Changing an antibody against a ROS/MUCR regulator

The target is a ROS/MUCR transcriptional regulator protein from Paracoccaceae.

Target sequence: MTKQDLIEAIEQFSRRSGIAPATVTGRAVANSRLYQRMKAGGSCTMDVAARVMAFIAANSPPATSANNTEHPHENAS

Starting antibody Fv, heavy (HC) and light (LC) chains, each numbered sequentially: VH: EVQLVQSGAEVKKPGESLKISCKGSGYSLTNSFIGWVRQMPGKGLEWMGIIIISESVTRYSPSFQGQVTISADKSISTAYLQWSSLKASDTAMYYCARLGFSGTSLSFDIWGQGTMVTVSS VL: DIQMTQSPSTLSASVGDRVTITCRASQSIDSYLAWYQQRPGKAPKLLIYKASNLQSGVPSRFSGSGSGTEFTLTISSLQPDDFATYYCQHGFFLGILFTFGQGTKVEIK

Predicted starting complex, target first:
Amino acid sequence: MTKQDLIEAIEQFSRRSGIAPATVTGRAVANSRLYQRMKAGGSCTMDVAARVMAFIAANSPPATSANNTEHPHENAS
Amino acid sequence: EVQLVQSGAEVKKPGESLKISCKGSGYSLTNSFIGWVRQMPGKGLEWMGIIIISESVTRYSPSFQGQVTISADKSISTAYLQWSSLKASDTAMYYCARLGFSGTSLSFDIWGQGTMVTVSS
Amino acid sequence: DIQMTQSPSTLSASVGDRVTITCRASQSIDSYLAWYQQRPGKAPKLLIYKASNLQSGVPSRFSGSGSGTEFTLTISSLQPDDFATYYCQHGFFLGILFTFGQGTKVEIK
């Protein structure tokens, strides 16, 4: 898994859940600045990456959840 | 070399319990997502469920929810698939496989050799 | 649930032939599709991930294309080792969803 794969996973989870990327990394690894630092060229350890991915998996609703989530469609923003 | 090594073939009778294993070799499964896939004789591949070993979080295919138990022991880099009461229809090849990521796209990039389970009277 | 349908179910071909296998999804899956090869008596092997990316160690005669609902695996010049069954698979991390197609068996003509 690359840094870019981790960034993409955070961004897609954020769009589906409505949880801001800073909040995702803040809850997952107690580092709310991690996402922005990675976007700016920074890195993280494999352990940190694995913990962020595990948080995202644990907090993703099943794919069979209602498609009318808190954001019924992206164009409504 | 990264490998998944599964336990040996099993011949069982209906009603018996069974626990088969999938052990990582050449790396620790601690940070891995491990999936289980069934292949009935002459049939295709069916996803059964996955485990996120570091978090002990499982997700099951709807077809297998309540039918099997997926677990792991991260201290020995091993994932398990378990039945409490086997049926003849459980006769199949069972694969474990490691999940690879490309963003949010998932695929199975490393596969175990398979465990044949035969359930017959 | 998303259903994946492959065509054809069985295909007869000769060494050197161009082989095309199609996979259709019951709803859009963007590019979240993988292709696997399974030789008789062997575990599946990943060929293509995210619709078009060649897995490390896979020969360049394999290629994948498509997005949305229709996807294609192409073998540009069939080799003896390519007689096998091929599966497409949708896999999506958010929500942990996986679905396999029913498979396409490529047999020697």

All structures and binding effects here are computed predictions, not experimental measurements.

Q: What is the predicted consequence of HC G103R for target engagement?

A: Probably much weaker engagement than the starting design, our template. In CDR-H3, the backbone of HC G103 hydrogen-bonds to target D5. Arginine loses that bond, finds no steady partner, and the pose shifts. A long side chain may disturb the loop's close approach.

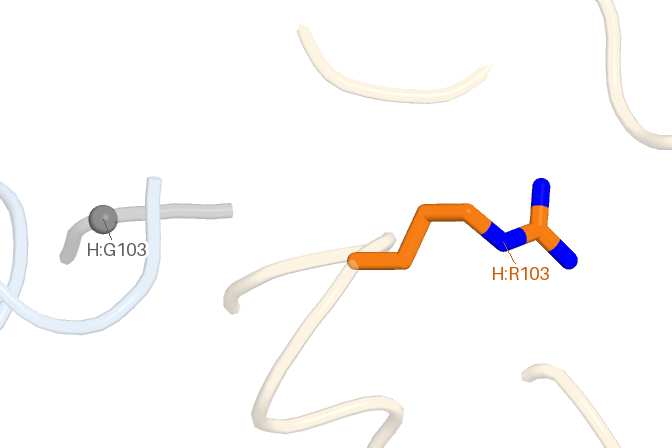
HC G103R, with the old binder overlaid on the new pose and no target residue near enough to draw; close-ups show old side chains gray, new ones orange and target residues blue. These views use one predicted model apiece and draw its polar contacts as dashes; the description keeps to bonds found in a majority of the models.

Q: Would LC L94K be expected to bind better or worse than the template?

A: Far worse. LC L94, in CDR-L3, rests against target Q12, F13 and R16. Lysine keeps only R16, and the pose moves. A positive charge likely suits neither the aromatic ring nor the arginine.

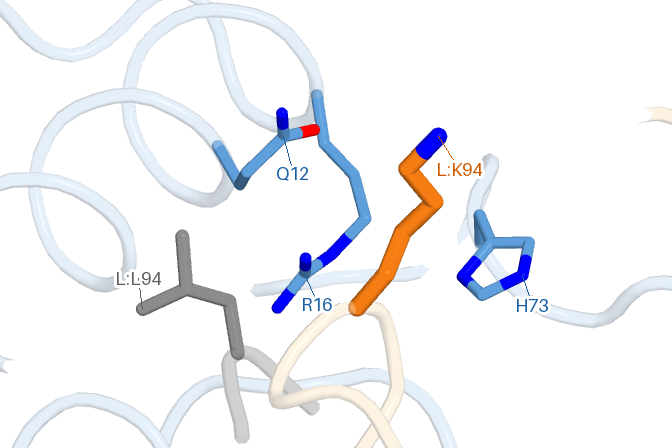
LC L94K near target Q12, R16 and H73, with the old binder overlaid on the new pose.

Q: Is predicted binding enhanced by LC F93Y/L94V?

A: No, greatly diminished. LC F93 lies against target M53, I56 and A57, a nonpolar helical surface. In a shifted pose, tyrosine trades target A57 for Q12, while the shorter valine loses Q12 and F13. Either substitution could be responsible.

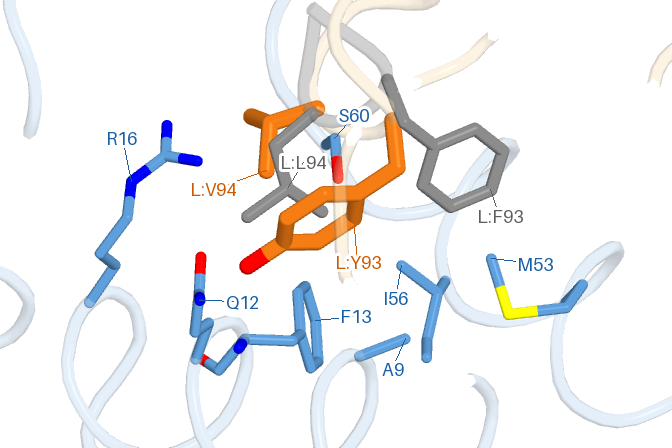
LC F93Y/L94V with target Q12, F13, R16, M53 and I56.

Q: Any predicted binding penalty from HC I52F?

A: None, and no bonus either. This CDR-H2 position moves from target A54 and A57 to A50 and A54 as the pose adjusts, apparently swapping one nonpolar contact for a similar one. The template keeps isoleucine.

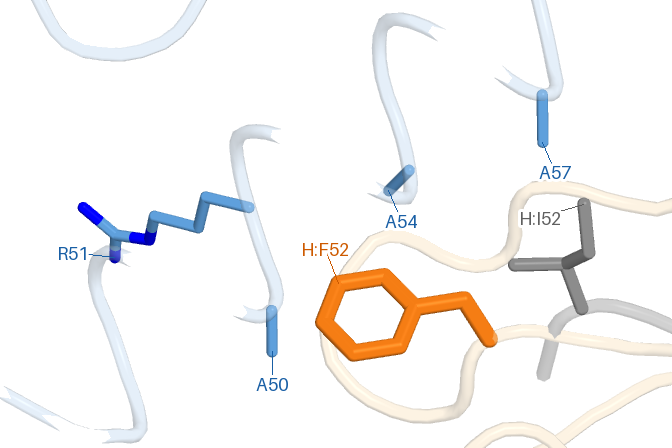
HC I52F with target A50, R51, A54 and A57.

Q: Would LC L97E be a gain or a loss for modelled binding?

A: A gain, and it enters the template. The CDR-L3 leucine only grazes target A63, and glutamate brushes A63, P72 and H73. The pose shifts, bringing LC Y32 and F92 against target H73. The benefit may be indirect, since glutamate's own contacts explain little.

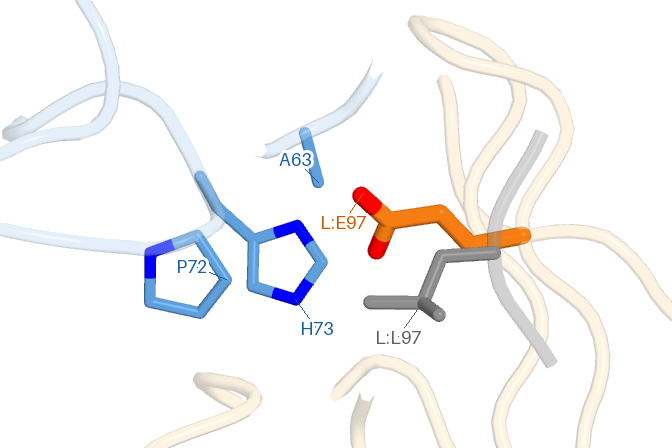
LC L97E with target A63, P72 and H73.

Q: For predicted binding, is HC N31Y/T104V an upgrade or a downgrade?

A: An upgrade, and both substitutions are kept. In CDR-H1, tyrosine gives up asparagine's hydrogen bond to target D47 but retains contact with D47 and A50 and adds M46. In CDR-H3, valine gives up threonine's hydrogen bond to target Q12, stays against A9 and Q12, and adds E8. Broader packing may outweigh the lost bonds, though neither substitution is tested alone.

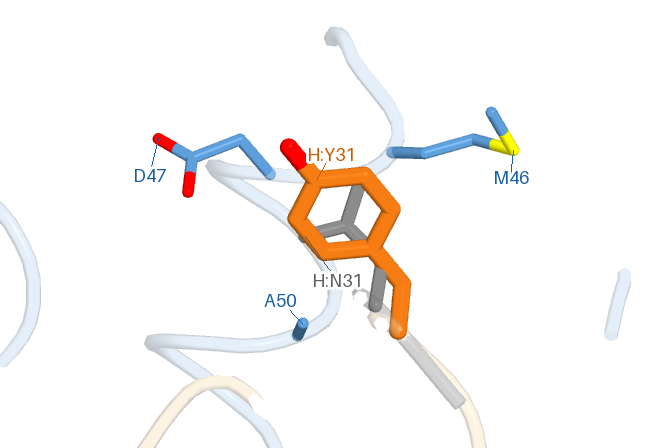
HC N31Y with target M46, D47 and A50.

Q: How is HC S56G with LC F92Y predicted to affect engagement?

A: Probably stronger engagement, so both join the template. HC position 56, in CDR-H2, has no steady target contact before or after. LC position 92, in CDR-L3, exchanges contact with target R16 for a hydrogen bond to Q12. That bond is a plausible cause, but glycine's flexibility could also contribute.

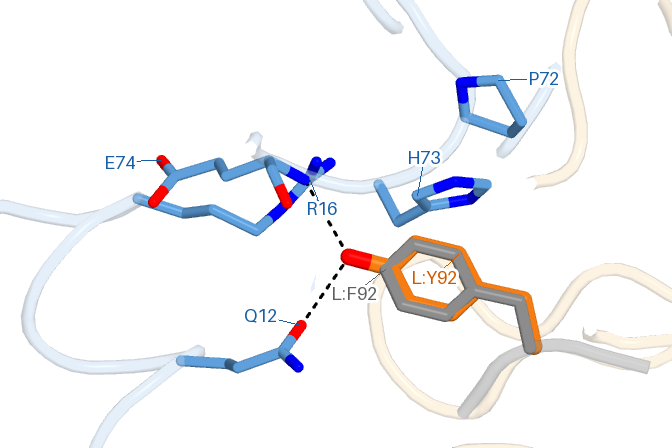
LC F92Y with target Q12, R16 and H73.

Q: Should LC F93S bind better or worse than the template in the model?

A: Much worse. In the current template, phenylalanine spans target A9, M53, I56 and A57. Serine merely skims A9, M53 and A57. Although neighboring LC L94 picks up contacts, a small polar side chain seems unable to replace the ring on this hydrophobic patch.

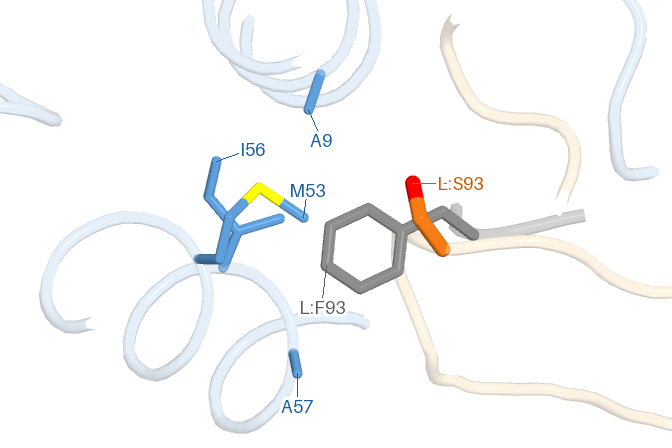
LC F93S with target A9, M53, I56 and A57.

Q: Does HC F33D/S54T enhance computed binding?

A: No, it is sharply diminished. HC F33, in CDR-H1, covers target M53 and A57, while HC S54, in CDR-H2, just brushes A50. The variant cannot be placed reliably, so its contacts are unknown. Putting a charge on a nonpolar surface is the likelier problem, though the substitutions are not separated.

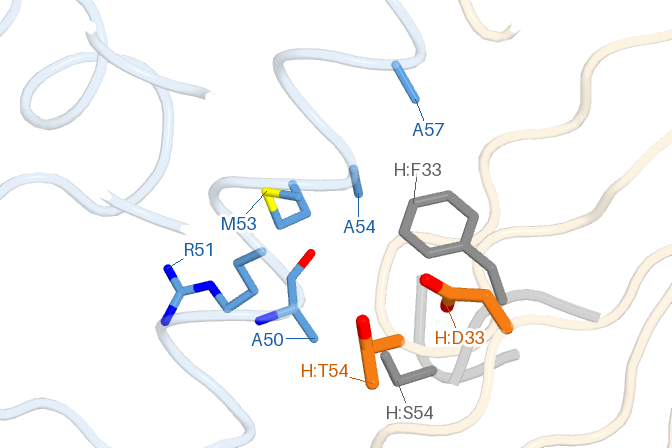
HC F33D/S54T overlaid on the earlier design's pose, with target A50, M53 and A57.

Q: Is a binding penalty expected from HC G103Y with LC S28Y?

A: Yes, a penalty. HC Y103 preserves the backbone bond to target D5 and adds contact with Q4 and E8. In CDR-L1, LC Y28 reaches target P72, H73 and A76, where serine had no steady partner. HC I52 loses target A50, but the contacts do not clearly explain the decline.

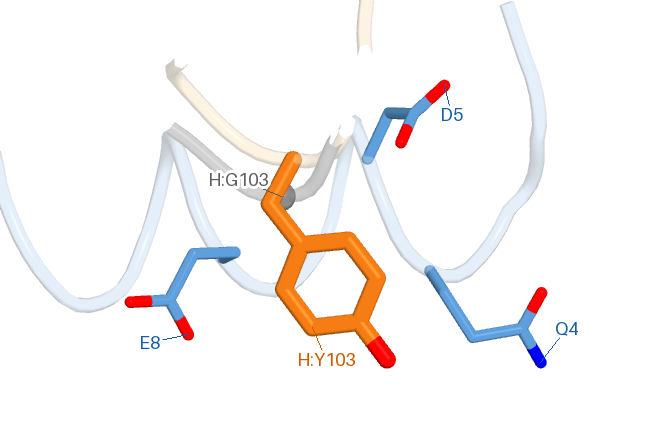
HC G103Y with target Q4, D5 and E8.

Q: Is LC S28W a predicted gain or loss for binding?

A: Neither one, and serine stays. Tryptophan goes from serine's lack of steady contact to a glancing touch on target H71 and H73, probably too slight to matter.

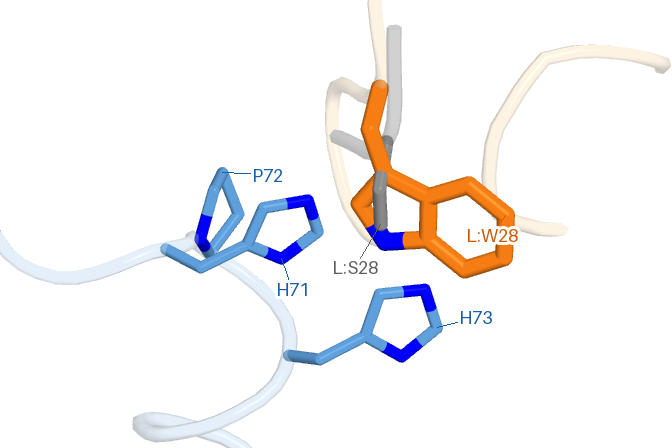
LC S28W with target H71, P72 and H73.

Q: Is HC S102N an upgrade or a downgrade for modelled binding?

A: Neither; a sideways move that is not kept. Both small polar residues only graze target D5 from CDR-H3, so little changes.

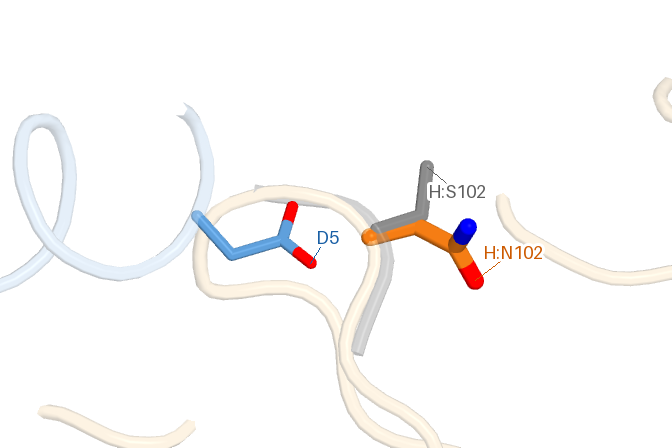
HC S102N with target D5.

Q: What does LC F93N/L94I do to predicted engagement?

A: Probably much weaker engagement. Asparagine makes only faint contact with target A9, M53 and I56, which phenylalanine covers along with A57. Isoleucine keeps target F13 and R16 and adds a backbone hydrogen bond to R16, but loses Q12. Loss of the ring could suffice, judging by LC F93S.

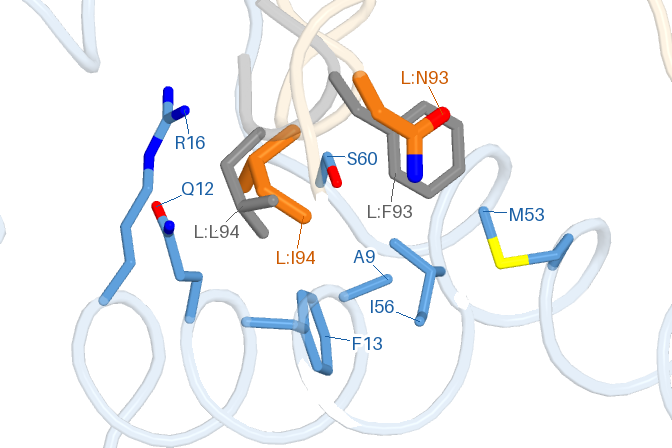
LC F93N/L94I with target A9, Q12, F13, R16, M53 and I56.

Q: Is LC L94P/E97Y predicted to bind better or worse than the template?

A: Far worse. Proline keeps target F13, loses Q12 and R16, and gains I56 and a backbone bond to S60. Tyrosine touches target A63, as glutamate does. Several HC contacts also disappear. Proline may reshape CDR-L3, but removing the favorable glutamate could cost something too.

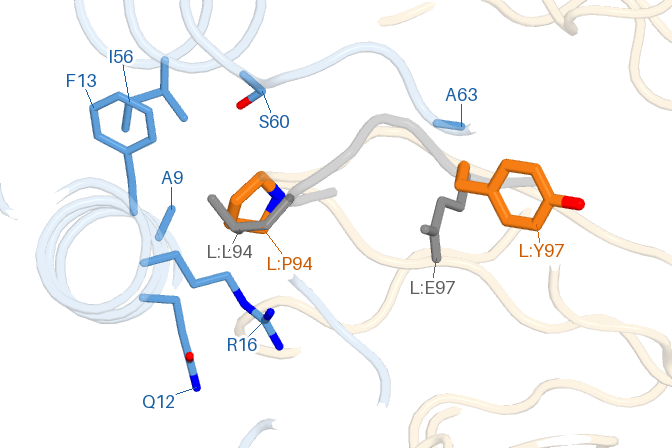
LC L94P/E97Y with target Q12, F13, R16, I56, S60 and A63.

Q: Is binding expected to be enhanced by HC S102R with LC F93T?

A: No, heavily diminished. Arginine, like serine, only brushes target D5, and now M1 too. Threonine holds target M53 and A57 but gives up phenylalanine's A9 and I56, and the pose shifts. The missing ring is again the likelier cause.

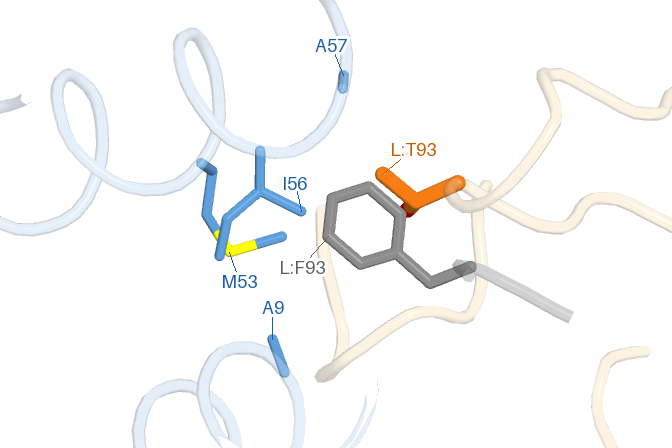
LC F93T with target A9, M53, I56 and A57.

Q: Any computed binding penalty from HC G103N with LC G95N?

A: Yes, a large one. HC N103 loses the backbone bond to target D5, just skimming M1 and D5. In CDR-L3, LC N95 hydrogen-bonds to target R16, whereas glycine lightly touches S60 through A63. Either loop may need glycine's small size or backbone freedom.

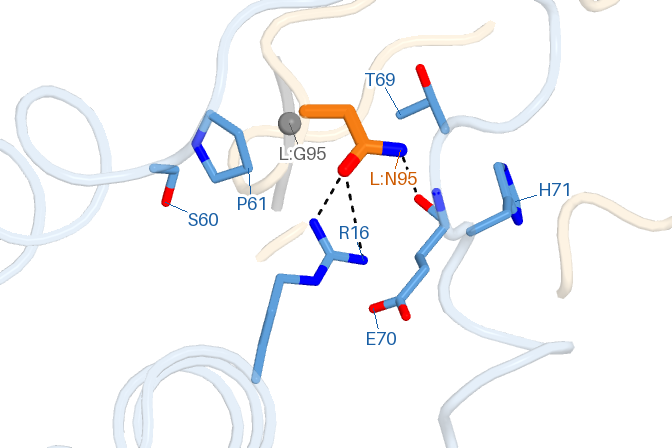
LC G95N with target R16, S60 and P61.

The best design carries HC N31Y/S56G/T104V and LC F92Y/L97E. It has a confidently modelled interface and is predicted to bind far better than the start.

Final sequences: VH: EVQLVQSGAEVKKPGESLKISCKGSGYSLTYSFIGWVRQMPGKGLEWMGIIIISEGVTRYSPSFQGQVTISADKSISTAYLQWSSLKASDTAMYYCARLGFSGVSLSFDIWGQGTMVTVSS VL: DIQMTQSPSTLSASVGDRVTITCRASQSIDSYLAWYQQRPGKAPKLLIYKASNLQSGVPSRFSGSGSGTEFTLTISSLQPDDFATYYCQHGYFLGIEFTFGQGTKVEIK

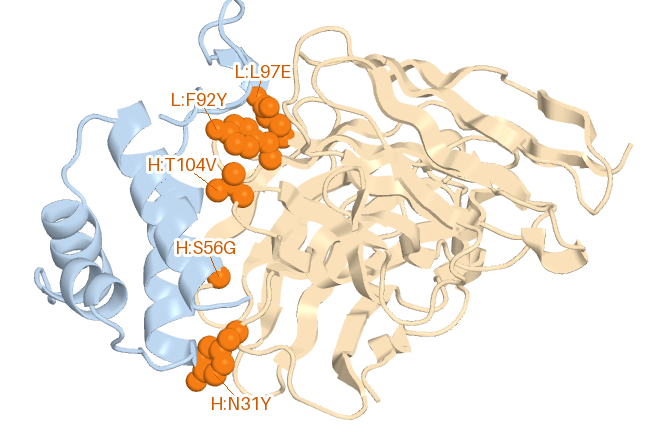
The final complex, with the target pale blue, the binder pale orange and side chains that differ from the start as orange spheres.

For this target, the predictions favor hydrophobic coverage of its helices: phenylalanine at LC 93 against target A9, M53, I56 and A57, leucine at LC 94 against Q12, F13 and R16, and probably phenylalanine at HC 33 against M53 and A57. They also favor glycine at HC 103, with its backbone bond to target D5.

Around that core, the favored residues are LC E97 and, with credit shared within each pair, HC Y31 with HC V104, and HC G56 with LC Y92, which hydrogen-bonds to target Q12. HC 52 accepts isoleucine or phenylalanine, HC 102 serine or asparagine, and LC 28 serine or tryptophan. The predictions argue against small polar residues at LC 93, charge at LC 94 or probably HC 33, and larger residues at HC 103. Even conservative substitutions at LC 93 and 94 appear only in variants predicted to bind much worse.